A binder for this site on the winged helix-turn-helix domain-containing protein from Solirubrobacterales faced a mixed chemical problem. The target's strands presented a valine and a phenylalanine beside a glutamate, with more charged groups around them. Covering nonpolar side chains is generally favorable, but stripping water from a neighboring carboxylate is costly unless polar partners replace it.

The target sequence was: MTVPTDAESPYGRPARDRTVLQALVDEPGATLEQLAAATGIAARVLAPTLWRLEEERRVVHEAHRWFATEE

The starting binder, a nanobody, was: QVQLVESGGGLVQAGGTLKLSCAASGSISTINILAWYRQAPGKQRELVASIVRKGSTYYADSVKGRFTISKDNAENTLYLRMNSLKPEDTAVYYCKANIFREGGRESYWGQGTQVTVSS

The two are predicted to dock like this:
């Protein structure tokens, strides 16, 4: 992450959230490792991102697999 | 607070078809993810298929192309159609619902329905 964010930065939290959500739309039920491979985002960044998105009710998980709640 | 009751299990020959149902006591339109799990003797319970509220689906590799998950919000029922059944599909099948609540997510499980596939 190279730029402190506003909503339009391609490297900030909103852009990362969109990247993760799109990857889950493209492959519902991806694991953390599959998402890391698909997005290029390190697993240690993805994990807290996914848990935060679940708190925000934008993703849900089952058996270590992740799903976007909206498309 | 949500009760789930599975039905439709039974004995079937290999190559056969079964349709499982999971009737919910409340509206399923607000449930964030519905899933079928199965547990074979001596094995851990495993995710078979899931459907999110808006309809996107997931299938385990072992059942992909043979099983179809679906739901009917008006009937408050989740379904699993199982085609081309194999002895390896023998298990107790469970319905699961997850709801977001103010204290986090809550899970509800059915009691299971036995599926036995004879060779």

Residues are numbered sequentially along each chain, without an antibody scheme. Nothing was assayed: all structures and effects on binding were a model's predictions.

At the start, binder Ile33 in CDR1 lay across target Val60, Glu62 and Phe67, while Val52 and Tyr58 in CDR2 also covered Phe67. Framework Tyr37 and CDR3 residues Lys96, Asn98 and Arg105 supplied polar partners for target Glu62. This design was the first lead, and each mutant was made from the current lead.

The first mutant, Ser50→Met with Phe100→Trp, scored level with the start and was not kept. In CDR2, methionine reached target Glu62 and Phe67, where serine had only grazed the latter. In CDR3, tryptophan retained packing on target Glu54, Arg57 and Val60 but lost Thr69. Binder Ile33 also left Glu62 and Phe67, so gains and losses may have cancelled.

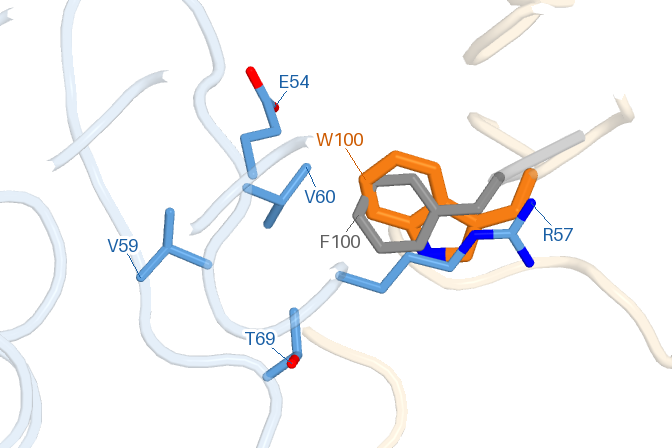
Phe100→Trp is shown with the old side chain gray, the new one orange, and target Glu54, Arg57, Val59, Val60 and Thr69 blue. In every panel, a dashed line is a polar contact in that particular model; a bond that most other predictions lack is treated as absent in the text.

Ser107→Asp, in CDR3, outperformed the start in silico and became the current lead. Serine had made no steady contact; aspartate placed a like charge near target Glu62, which also lost its hydrogen bond from binder Asn98. These contacts did not explain the gain.

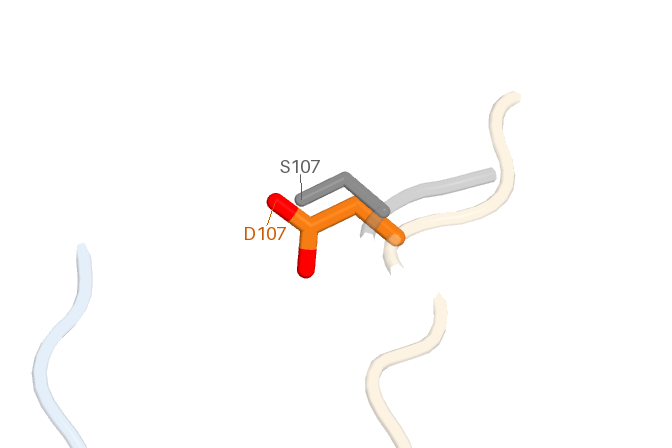
Ser107→Asp is shown, with no target residue near enough to draw.

Phe100→Ala with Gly103→Ala was predicted to impair binding. The ring had rested against target Glu54, Arg57 and Val60, whereas alanine only brushed Arg57. Position 103, also in CDR3, made no lasting contact in either form, leaving lost ring packing the likelier cause.

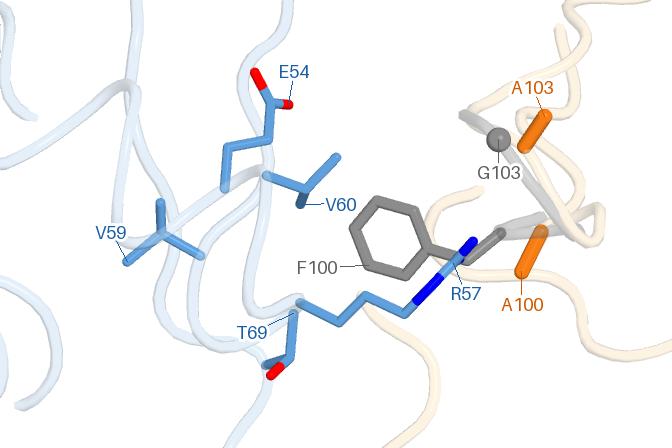
Phe100→Ala and Gly103→Ala appear with target Glu54, Arg57 and Val60.

Asn32→Val with Val52→Thr was superior by the score, and both were carried forward. In CDR1, valine settled against target Val60 and Thr69, where asparagine had had no steady partner. Threonine preserved the contact with target Phe67, and binder Ser56 gained one with Pro28. Added nonpolar burial was a plausible explanation, although neither mutation was tested alone.

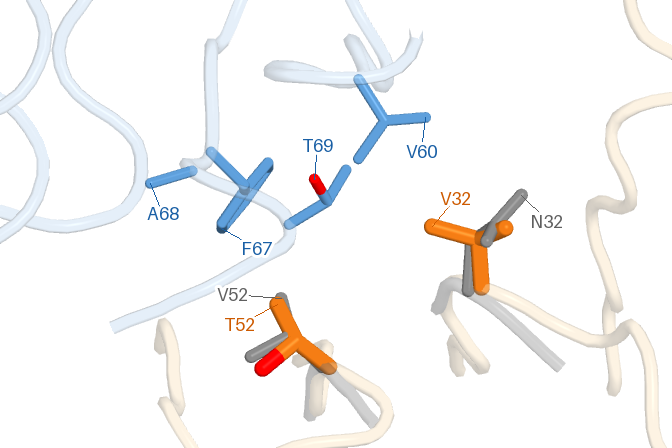
Asn32→Val and Val52→Thr are drawn beside target Val60, Phe67 and Thr69.

The mutant carrying Ile33→Asn and Arg101→Tyr underperformed the current lead in silico. Isoleucine had spanned target Val60, Glu62 and Phe67; asparagine kept only Val60. Position 101 in CDR3 still bonded to target Arg57 through the backbone. New hydrogen bonds elsewhere apparently did not repay the lost nonpolar cover.

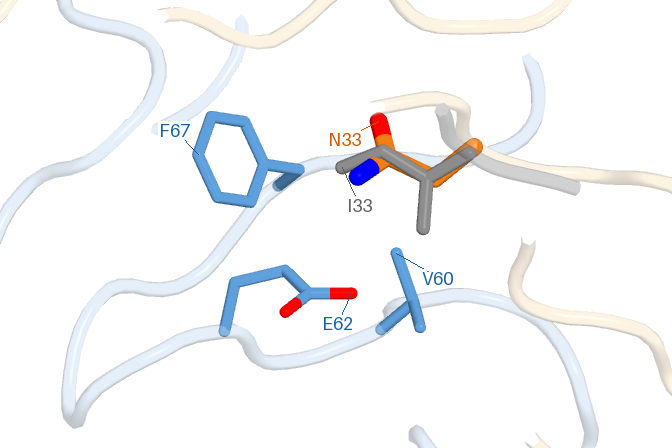
Ile33→Asn appears with target Val60, Glu62 and Phe67.

Lys54→Arg with Ser56→Arg left predicted binding about the same, and the current lead stood. In CDR2, Arg54 turned a glancing contact with target Glu70 into packing and a hydrogen bond to its backbone. Arg56 reached beyond serine's partner, target Pro28, to Val25 and Glu71, bonding to the latter's backbone. The contacts did not show why nothing was gained.

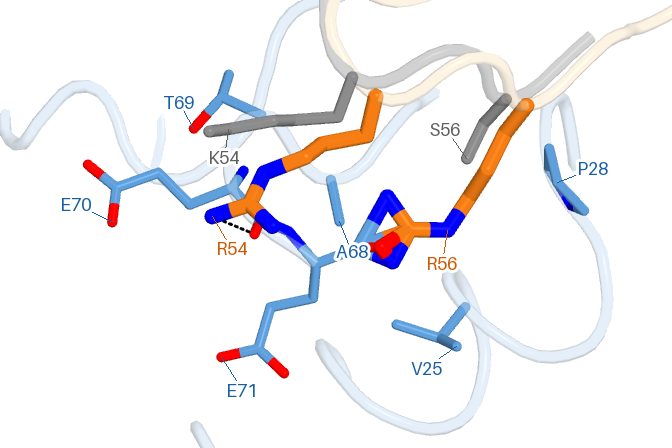
Lys54→Arg and Ser56→Arg are shown near target Val25, Pro28, Glu70 and Glu71.

Ile33→Leu with Glu102→Gly matched the current lead in silico and was set aside. Leucine covered the same target residues as its isomer, as suited a conservative exchange. In CDR3, glycine made a backbone hydrogen bond to target Arg57, which glutamate had scarcely touched, without evident benefit.

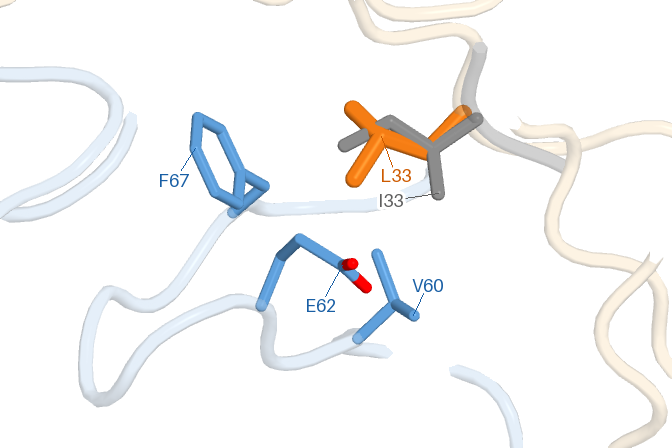
Ile33→Leu is drawn against target Val60, Glu62 and Phe67.

Val32→Thr with Phe100→Tyr was inferior by the score. Threonine, with a hydroxyl in place of a methyl, lost target Thr69 and only skimmed Val60. Tyrosine kept the ring's packing and added a hydrogen bond to target Glu54, so suspicion fell mainly on the polar group at position 32.

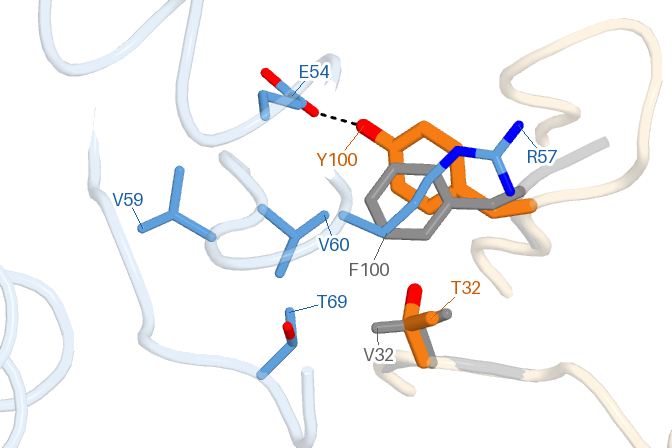
Val32→Thr and Phe100→Tyr appear with target Glu54, Arg57, Val60 and Thr69.

Ile33→Leu with Asn98→Ile was predicted to improve binding, and this mutant became the current lead. Asparagine had by then only brushed target Val60 and Glu62; isoleucine packed against both, while Leu33 kept Glu62 and Phe67 but released Val60. Since leucine had been neutral in another pairing, better filling at position 98 seemed the likelier contributor, though it was not isolated.

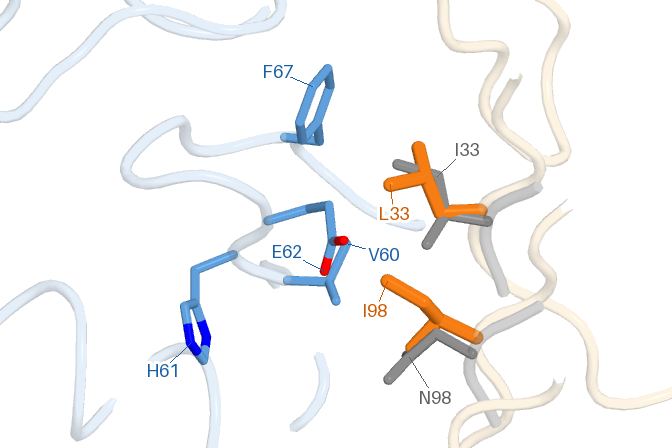
Ile33→Leu and Asn98→Ile are shown with target Val60, His61, Glu62 and Phe67.

Arg53→Lys with Arg105→Ser scored about even and was not adopted. Arg53, in CDR2, had formed a salt bridge with target Glu70, and Arg105 had bridged to Glu54 and Glu62 and hydrogen-bonded to His61. Neither replacement held a steady contact. Such ion pairs may have barely repaid their desolvation, or a new bond from binder Ser50 to Glu62 may have compensated.

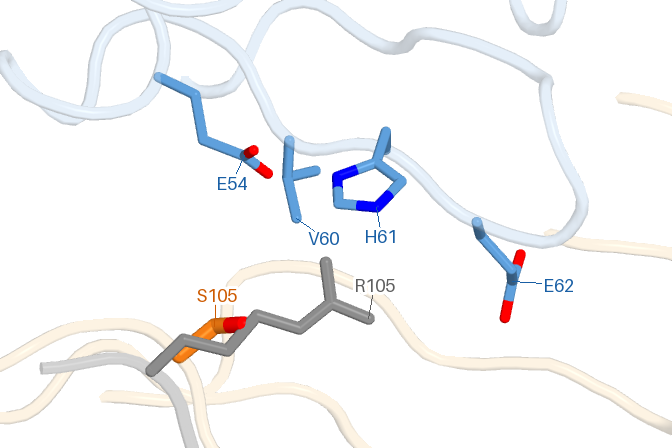
Arg105→Ser appears beside target Glu54, His61 and Glu62.

Ser56→Pro with Glu102→Phe made little difference in silico, so the current lead remained. Proline kept serine's contact with target Pro28 and added Glu71. Phenylalanine, like glutamate, hardly reached target Arg57, suggesting that its ring found little to cover.

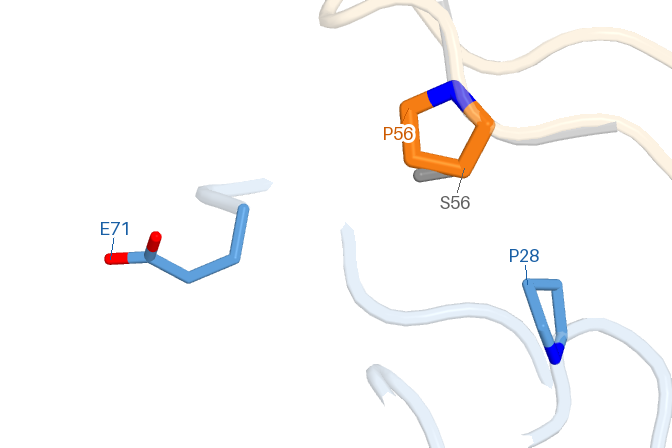
Ser56→Pro is drawn with target Pro28 and Glu71.

Phe100→Arg with Arg105→Tyr was far inferior by the score. Arg100 traded ring packing for hydrogen bonds to target Thr69 and the Arg57 backbone. Tyr105 lay against target Arg57 and Val60 and made new hydrogen bonds, but the salt bridges to Glu54 and Glu62 were gone. Binder Val32, Arg53 and Ile98 also lost contacts, suggesting wider disruption.

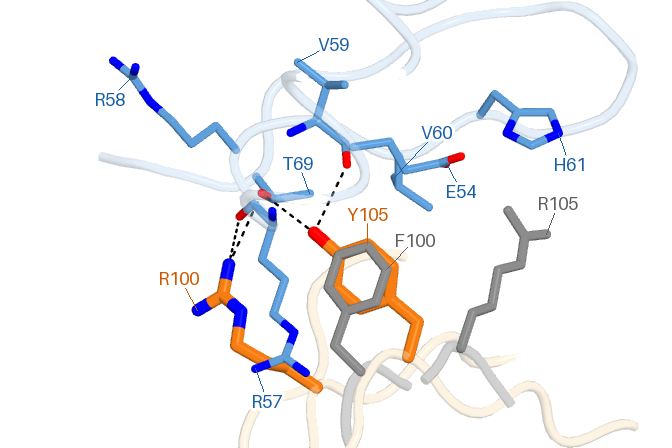
Phe100→Arg and Arg105→Tyr appear among target Glu54, Arg57, Val59, Val60 and Thr69.

Leu33→Pro with Thr57→Ser was predicted to impair binding severely. Proline touched target Val60 instead of Glu62 and Phe67, and binder position 57, in CDR2, lost its faint contact with target Pro28. Proline restricts the backbone and may have distorted CDR1, since neighboring Val32 came away from Val60.

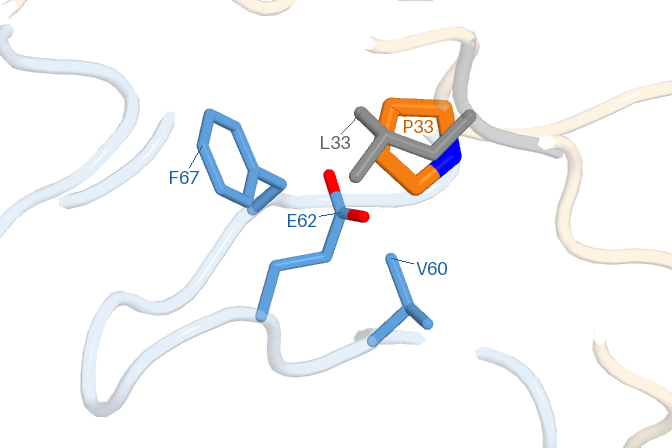
Leu33→Pro is shown beside target Val60, Glu62 and Phe67.

With Val32→Leu and Phe100→Tyr, the nanobody underperformed in silico. Leucine kept target Thr69 but lost Val60, and tyrosine kept Arg57 but lost Glu54 and Val60. Hydrophobicity alone seemed insufficient at position 32; valine's compact shape may have fitted better.

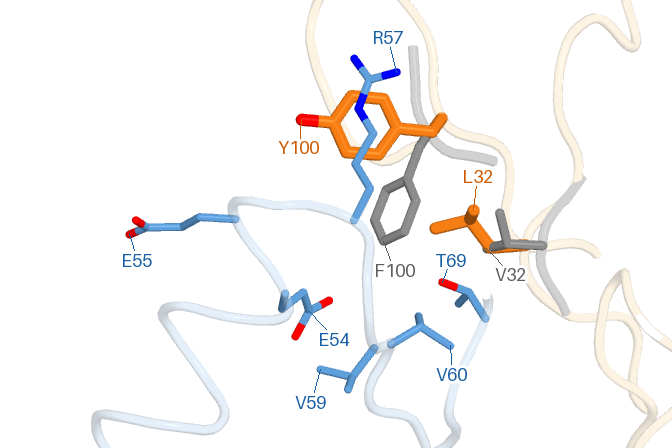
Val32→Leu and Phe100→Tyr are drawn with target Glu54, Arg57, Val60 and Thr69.

Phe100→Lys with Arg105→Gln underperformed by a wide margin in silico. Lysine gained a salt bridge to target Glu54 but abandoned Val60, while glutamine replaced arginine's polar network with marginal contacts. A new ion pair apparently could not offset those combined losses.

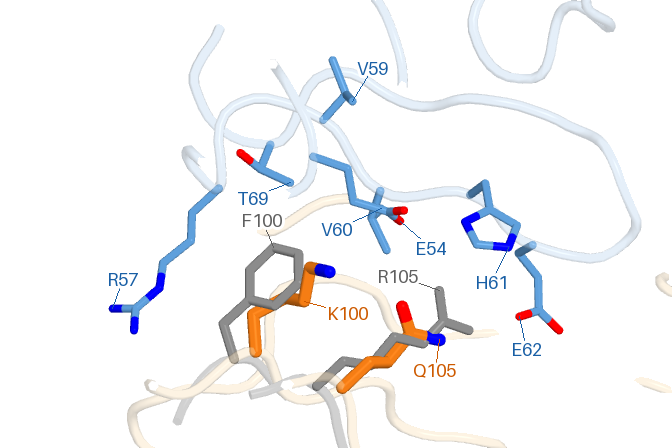
Phe100→Lys and Arg105→Gln appear near target Glu54, Arg57, Val60 and Glu62.

Glu102→Trp with Arg105→Met was predicted to impair binding greatly. Tryptophan, like glutamate, only grazed target Arg57. Methionine lay against target Glu54 and Val60 without arginine's salt bridges, and binder Arg53 lost its bridge to Glu70. As serine had been tolerated at 105, lost charge alone was an unlikely explanation; covering a carboxylate with a nonpolar group, or adding bulk at 102, may have mattered.

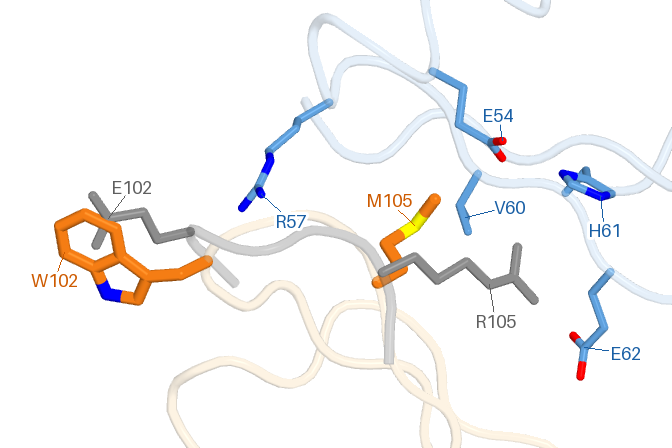
Glu102→Trp and Arg105→Met are shown with target Glu54, Arg57, Val60 and Glu62.

Tyr58→Phe with Ile98→Met proved inferior by the score. Phenylalanine still lay on target Gly29, Arg65 and Phe67 but lacked the hydroxyl that had bonded to Arg65. Methionine met target Val60 and Glu62 as isoleucine had. Either the missing bond or methionine's greater flexibility could have been responsible.

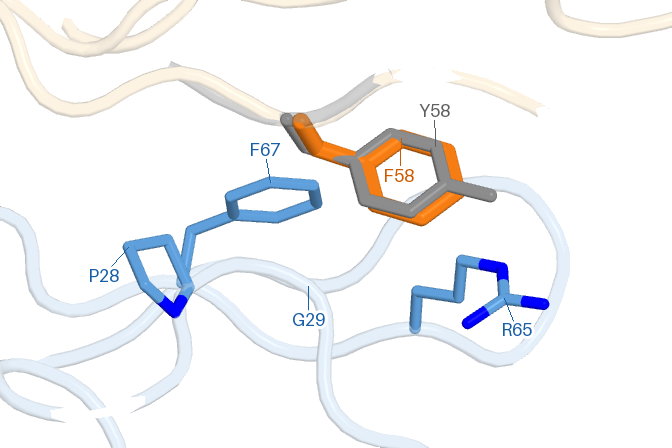
Tyr58→Phe appears with target Gly29, Arg65 and Phe67.

Ser56→Arg with Phe100→Tyr outperformed the current lead in silico, and both were kept. Arginine extended from target Pro28 to Val25 and Glu71, bonding to the Glu71 backbone. Tyrosine gave up target Glu54, retained Arg57 and Val60, and bonded to the Val59 backbone. Each mutation had appeared before in pairs that brought no gain, so the benefit probably depended on context.

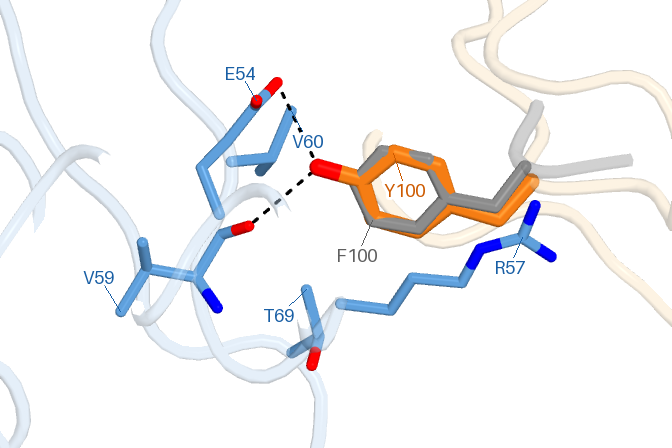
Phe100→Tyr is drawn beside target Glu54, Arg57, Val59 and Val60.

This mutant was the best overall, far superior to the start by the score, and its interface was predicted with confidence. It carried Asn32→Val, Ile33→Leu, Val52→Thr, Ser56→Arg, Asn98→Ile, Phe100→Tyr and Ser107→Asp.

Its sequence was: QVQLVESGGGLVQAGGTLKLSCAASGSISTIVLLAWYRQAPGKQRELVASITRKGRTYYADSVKGRFTISKDNAENTLYLRMNSLKPEDTAVYYCKAIIYREGGREDYWGQGTQVTVSS

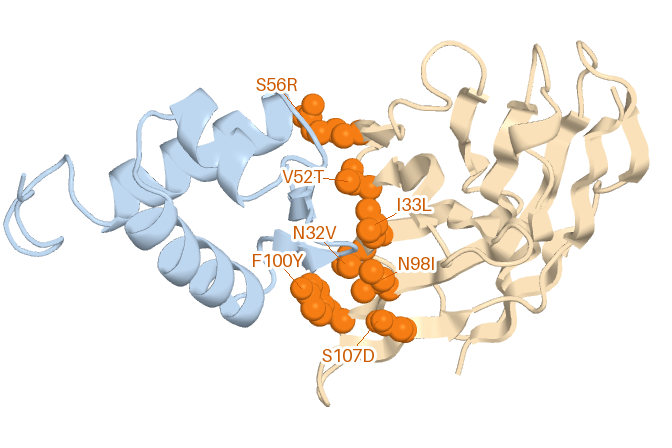
The final complex is shown with the target pale blue, the binder pale orange, and side chains that differ from the start as orange spheres.

The predictions favored a binder that covered target Val60 and Phe67 with well-fitted nonpolar groups: valine at 32, leucine or isoleucine at 33, isoleucine at 98, and aromatic rings at 100 and 58, the latter preferably a tyrosine able to bond to target Arg65. Binder Tyr37, Lys96 and Arg105 meanwhile gave target Glu62 polar partners. Arginine at 56 was favored together with tyrosine at 100, and aspartate at 107 was favored for no reason visible in the contacts.

The predictions disfavored mutants with threonine or leucine at 32, asparagine or proline at 33, or a small or positively charged residue at 100. At 105, serine was tolerated, but tyrosine, glutamine and methionine each accompanied a large loss, making arginine the safer choice. Because nearly all mutations came in pairs, most of these preferences remained inferences.